Nanobody substitutions against a PVC group glycogen-binding domain protein

This site posed a problem of mixed chemistry: exposed tryptophan, proline and aliphatic side chains lay among acidic residues and loops with accessible backbone groups. A binder had to cover the nonpolar surface while accommodating the polar groups beside it. The target was an AMP-activated protein kinase glycogen-binding domain-containing protein from the PVC group, possibly a single domain of it.

Target sequence: MGTQSSGKRIKFQLQAEPGCEVFVAGSFNGWNPKKNRLKFAAGVYATTLVVTPGRHEYKFVVDGVWCVDPSCPEWAPNGLGSLNSVLTVG

Starting nanobody: EVQLVESGGGLVQPGGSLTLSCAASGFTSSILITAWYRQAPGKKRELVAIISILGGIEYMDSVKGRFTISRDNAKNSVYLQMNSLRAEDTAVYYCAAILFRRSSLSWGQGTLVTVSS

Folding the sequences together gives this model.
Amino acid sequence: MGTQSSGKRIKFQLQAEPGCEVFVAGSFNGWNPKKNRLKFAAGVYATTLVVTPGRHEYKFVVDGVWCVDPSCPEWAPNGLGSLNSVLTVG
Amino acid sequence: EVQLVESGGGLVQPGGSLTLSCAASGFTSSILITAWYRQAPGKKRELVAIISILGGIEYMDSVKGRFTISRDNAKNSVYLQMNSLRAEDTAVYYCAAILFRRSSLSWGQGTLVTVSS
Repeated sequence: MGTQSSGKRIKFQLQAEPGCEVFVAGSFNGWNPKKNRLKFAAGVYATTLVVTPGRHEYKFVVDGVWCVDPSCPEWAPNGLGSLNSVLTVG
Repeated sequence: EVQLVESGGGLVQPGGSLTLSCAASGFTSSILITAWYRQAPGKKRELVAIISILGGIEYMDSVKGRFTISRDNAKNSVYLQMNSLRAEDTAVYYCAAILFRRSSLSWGQGTLVTVSS
């Protein structure tokens, strides 16, 4: 009987000034910029999502503006004149 | 309205080296990512190397071990050290940046690198 792995709790964080509306959008939520809001506490916007195994791409959406995550270990061109952040869940 | 100014391009023999520089100015928000792209005649512009504000670095496979990206925060500059140059490295090299709260890359004007005997 093997160990089951269905998804991992992944923390997404962005350090920014208070008063922003911050979401994360990526392959794990259908690139929906309004689904997963980050909550502000102590100088950091954060949320935790259960993300399925595999390679995912994402961006933050800050007051309606799509932004890379500068803290991720990998980025990829997105064909739209920007870069996506890359997350690999094992 | 960030300005990115590339320098250091030129003509070099195969096996030679060049250092490219990208100086940034005029920015009002943090530069999250600086990248080098290149475009050879008749080819798509391609990502060469990336450095993030937090120090993460990535290279395209064909330049790994030959090219090194680095940053000097005091000079607001990013460098690309290119060693063991090959004819296929001939291209216009562009500095590009993504700023906080900006959705698209901002681009420099490019600097030509020619690797030829």

All structures and binding effects described here were computed, not measured. Numbering runs sequentially along each chain and follows no antibody scheme. Each substitution was made in the parent sequence, meaning the best nanobody up to that point.

Trial 1. R101→F in CDR3 greatly reduced predicted binding. The arginine had formed salt bridges with target E17 and D63 and rested against target V62. Phenylalanine cannot pair with carboxylates, which probably contributed, but the variant could not be placed reliably enough to assign new contacts.

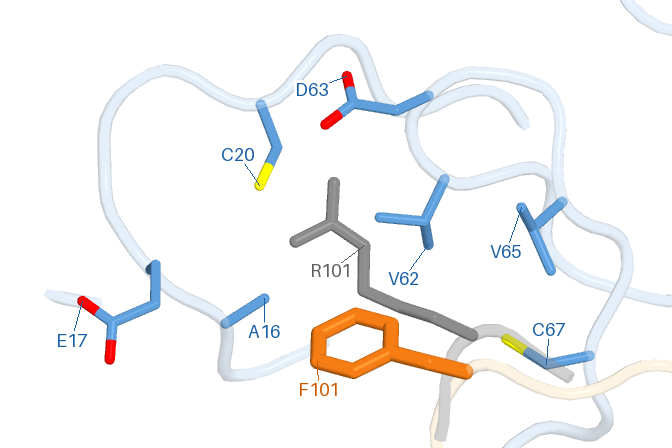
R101→F near target E17, V62 and D63, with the old side chain in gray, the new one in orange and target residues in blue. Here and below, any dashes link polar atoms that lie close in one sampled model; the discussion ignores those that don't recur across predictions.

Trial 2. S52→F in CDR2 was far inferior by the score. The serine had hydrogen-bonded to the backbone of target P70 while lying against target W75. No dependable model of the new complex emerged. The ring removed the hydroxyl and was probably too large for that space.

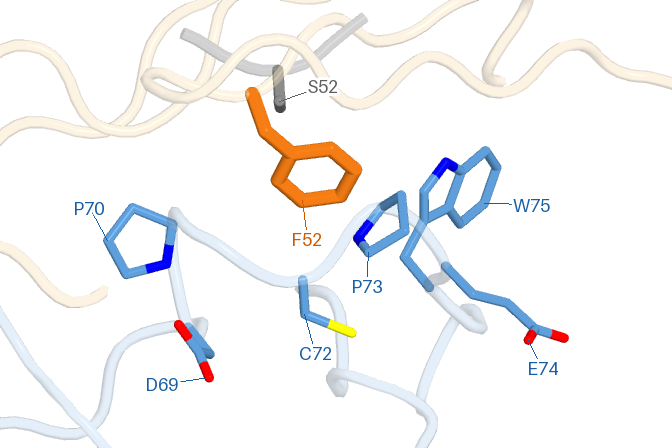
S52→F beside target P70 and W75.

Trial 3. E58→Q in CDR2 improved predicted binding. The glutamate had hydrogen-bonded to the backbone of target W75, but held its negative charge close to target E74. The neutral amide kept that bond and settled against E74, suggesting that relief of repulsion outweighed a lost contact between binder I53 and target P70. Q58 entered the parent sequence.

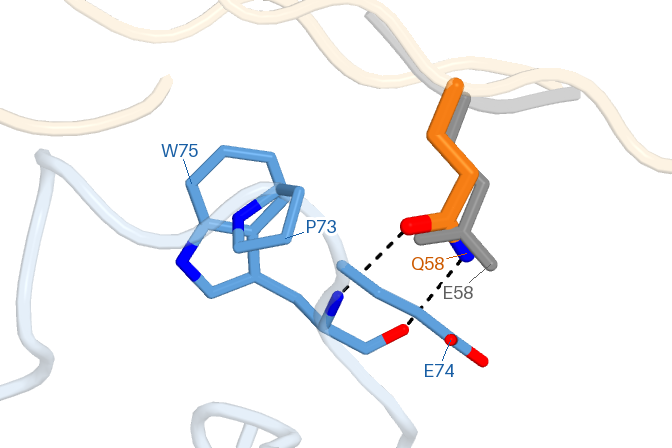
E58→Q with target P73, E74 and W75.

Trial 4. I33→F in CDR1 was expected to hurt binding severely. The isoleucine had made a nonpolar contact with target W75, whereas the variant had no trustworthy binding arrangement. Since both side chains are hydrophobic, size or shape was the likelier cause.

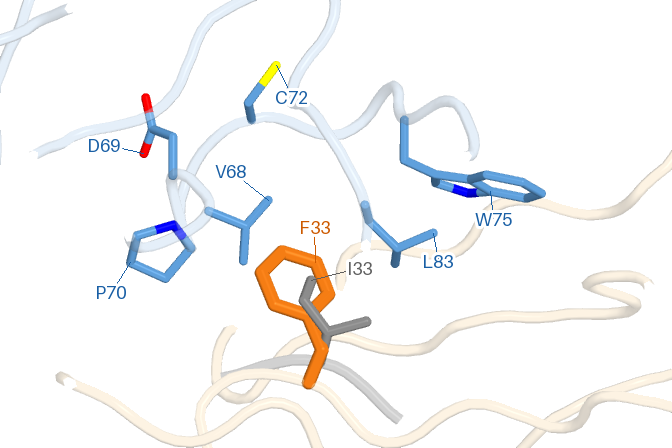
I33→F among target V68, W75 and L83.

Trial 5. R101→Y in CDR3 was inferior by the score. Tyrosine retained the contact with target V62 but gave up the salt bridges to target E17 and D63. A new backbone hydrogen bond from binder S103 to target K59 did not make up the difference. Both aromatic replacements thus pointed to the value of positive charge here.

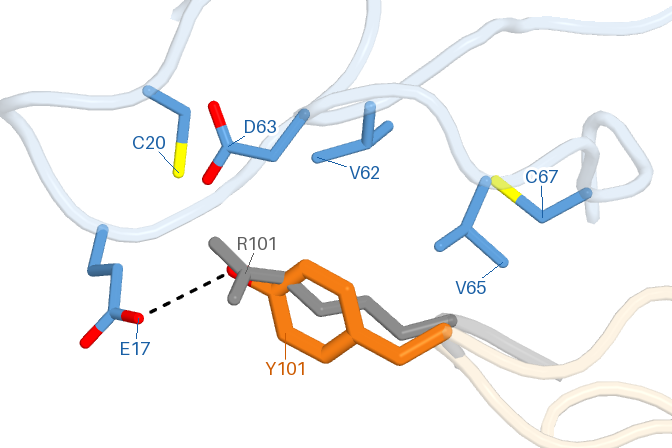
R101→Y near target E17, V62 and D63.

Trial 6. With S52→M in CDR2, predicted binding was sharply reduced. Methionine could not reproduce the hydroxyl's bond to the backbone of target P70, and the variant's position on the target was uncertain. A flexible chain had now failed as the ring did, suggesting a need for small size, hydrogen bonding or both.

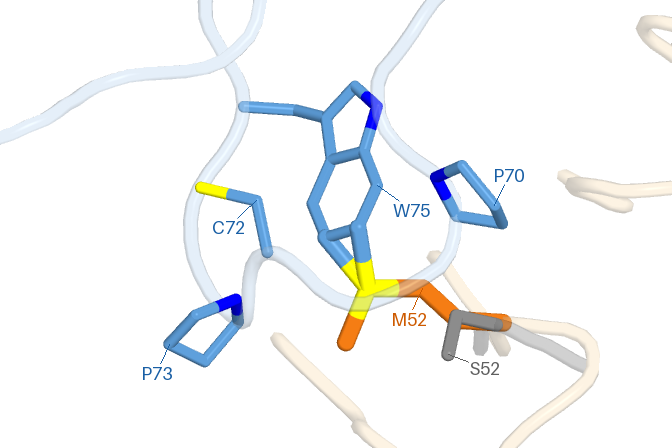
S52→M beside target P70 and W75.

Trial 7. L105→F in CDR3 was superior by the score. The main-chain hydrogen bond with target G81 persisted, while side-chain contact shifted from target G81 and S82 to S82 and L83. Binder I50 also gained contact with target L83, so fuller burial of that leucine plausibly explained the benefit. F105 was carried forward.

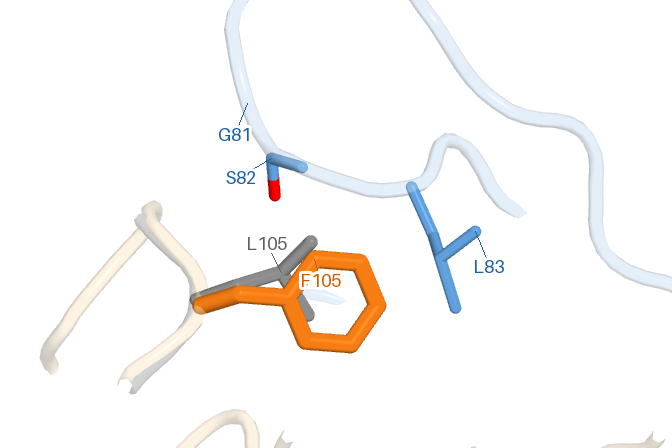
L105→F along target G81, S82 and L83.

Trial 8. L54→Q in CDR2 left predicted binding essentially unchanged. Leucine had touched target P70 and S71, while glutamine reached only S71. This position's contact with the proline apparently mattered little, and the parent sequence kept L54.

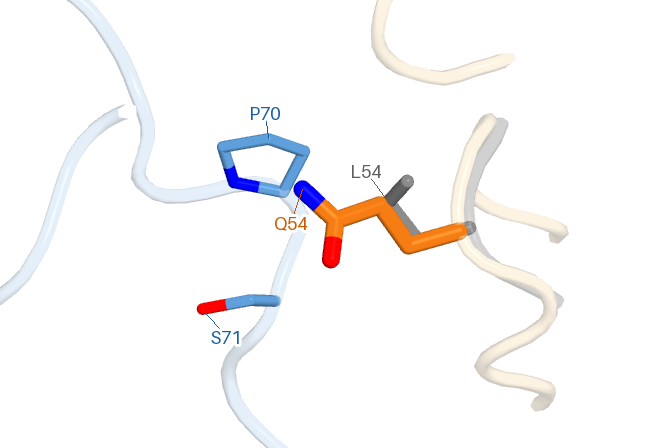
L54→Q next to target P70 and S71.

Trial 9. R102→Y in CDR3 was about level with the parent sequence by the score. Both side chains only grazed target V65 and W66. Unlike its neighbor R101, this binder arginine had no salt bridge to lose, which may explain why the same exchange was tolerated here. R102 stayed.

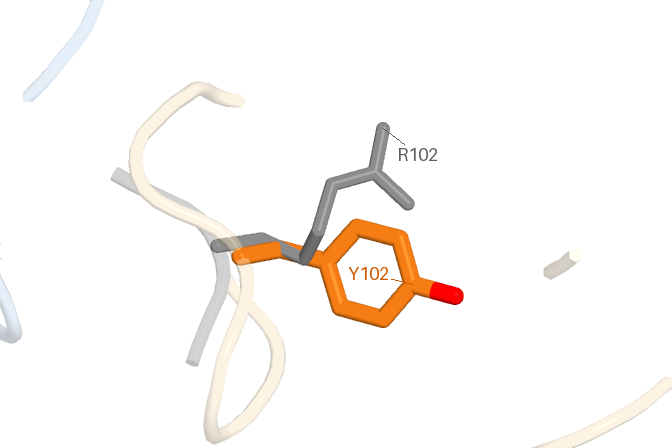
R102→Y, with no target residue close enough to be drawn.

Trial 10. S103→T in CDR3 was expected to help binding. Threonine preserved the contact with target W66 and the backbone hydrogen bond to target S82, and added a hydrogen bond to the W66 backbone. Its extra methyl group may have held the hydroxyl in a suitable orientation. T103 joined Q58 and F105 in the parent sequence.

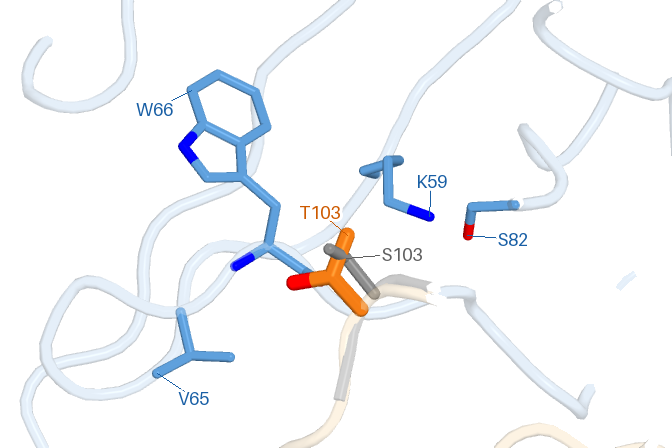
S103→T among target K59, V65, W66 and S82.

Trial 11. S104→G in CDR3 reduced predicted binding. Serine had only brushed target L80, G81 and S82, and glycine brushed just the last two. Binder I53 also lost its contact with target P70, which the parent sequence had regained. These small differences did not clearly explain the result, though glycine may have loosened the loop between binder T103 and F105.

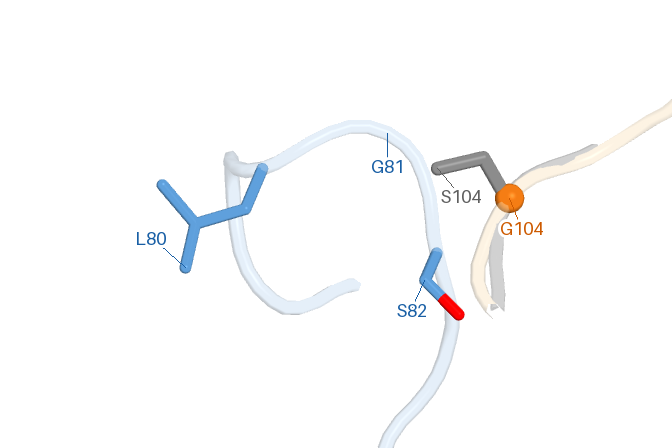
S104→G near target L80, G81 and S82.

Trial 12. I98→T in CDR3 was markedly inferior by the score. Isoleucine had nestled against target V68 and L83, whereas the shorter, more polar threonine scarcely reached V68. Poorer coverage of this hydrophobic pair was the likely cost, despite contacts gained by binder L32 with target V68 and binder F100 with target V62.

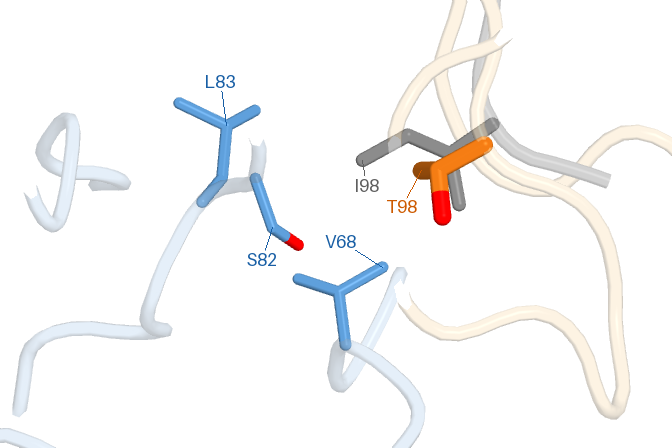
I98→T facing target V68, S82 and L83.

Trial 13. After L54→D in CDR2, predicted binding was about the same. Aspartate traded leucine's contacts with target P70 and S71 for a hydrogen bond to S71. Together with the glutamine result, this suggested a position tolerant of quite different chemistries. L54 again remained.

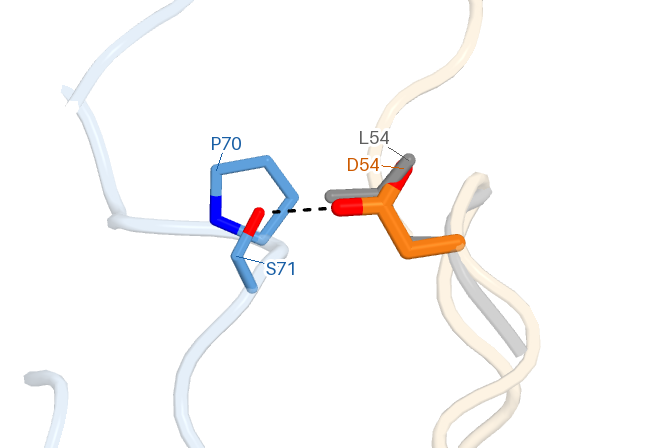
L54→D next to target P70 and S71.

Trial 14. I50→F in CDR2 was expected to hurt binding badly. Isoleucine had fitted against both target W75 and L83, and the variant yielded no reliable complex. As at binder position 33, an aromatic ring probably crowded a space suited to a branched aliphatic chain.

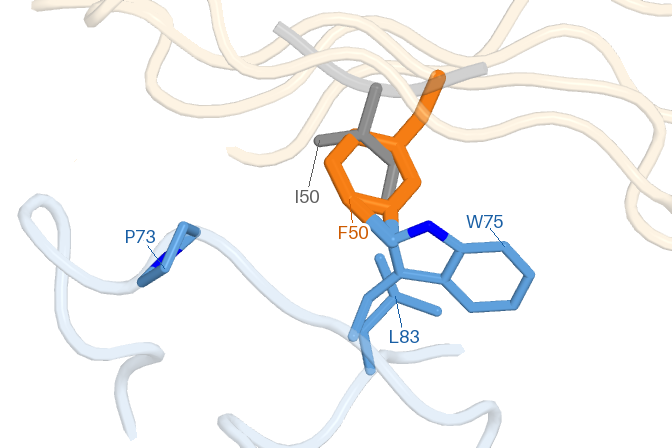
I50→F near target P73, W75 and L83.

Trial 15. With I98→N in CDR3, predicted binding was reduced. Asparagine lost the nonpolar contacts with target V68 and L83 but hydrogen-bonded to target S82. Binder L32 and I33 gained contact with target V68, and binder F100 with target V62. The new bond may explain why the penalty was milder than with threonine, although neither polar residue matched isoleucine.

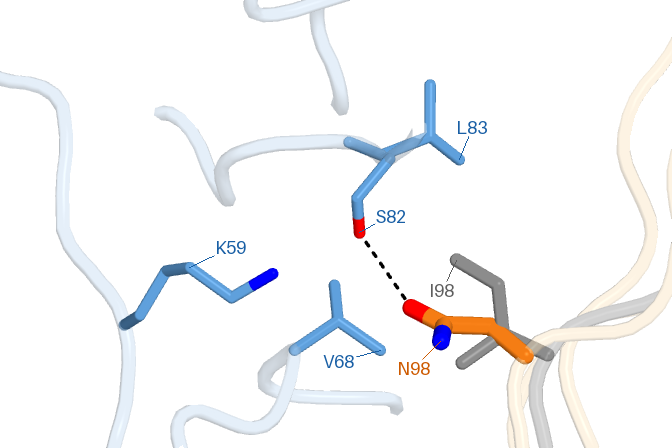
I98→N facing target V68, S82 and L83.

Trial 16. F105→D in CDR3 greatly reduced predicted binding. A hydrogen bond to target S82 replaced the ring's contacts with target S82 and L83 and the main-chain bond with target G81. Binder T103 also disengaged from target W66, and binder I53 from target P70. New contacts elsewhere with target V68 and V62 did not compensate. A carboxylate was probably a poor cover for target L83.

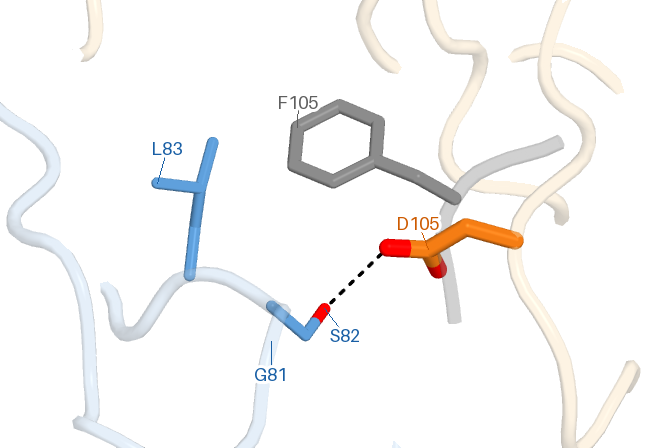
F105→D along target G81, S82 and L83.

Trial 17. F105→S in CDR3 was far inferior by the score. Serine hydrogen-bonded to the backbone of target G81 but did not cover target S82 and L83. Binder T103 and I53 lost the same contacts as in the previous trial, although binder L32 reached target V68 and binder I33 reached target V68 and L83. Because a neutral residue also failed, loss of hydrophobic bulk explained both results better than charge alone.

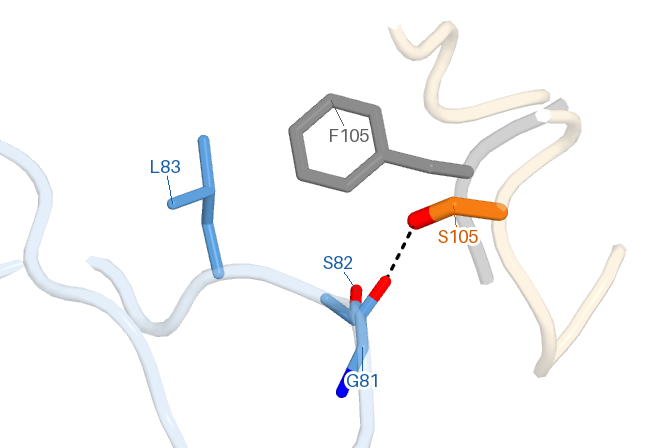
F105→S along target G81, S82 and L83.

The best design overall combined E58→Q, S103→T and L105→F. It was far superior to the starting nanobody by the score, and its interface was predicted with confidence.

Final nanobody: EVQLVESGGGLVQPGGSLTLSCAASGFTSSILITAWYRQAPGKKRELVAIISILGGIQYMDSVKGRFTISRDNAKNSVYLQMNSLRAEDTAVYYCAAILFRRTSFSWGQGTLVTVSS

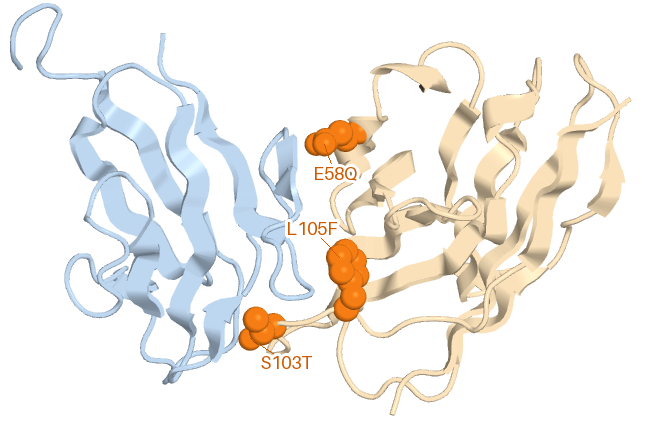
The whole final complex, with the target in pale blue, the binder in pale orange and the substituted side chains Q58, T103 and F105 as orange spheres.

The predictions favored closely fitted hydrophobic coverage of target V68, W75 and L83. Isoleucine suited binder positions 33, 50 and 98, while position 105 did best with phenylalanine. Around these, they favored specific polar partners: a small hydroxyl at binder 52 for the backbone of target P70, threonine at binder 103 for the backbone of target W66, a neutral amide at binder 58 beside target E74, and arginine at binder 101 for target E17 and D63.

On the binder, the predictions disfavored aromatic rings at 33, 50 and 101, bulky residues at 52, negative charge at 58, small polar residues at 98 and 105, and glycine at 104. Positions 54 and 102 tolerated the replacements tried and appeared to offer the most room for variation.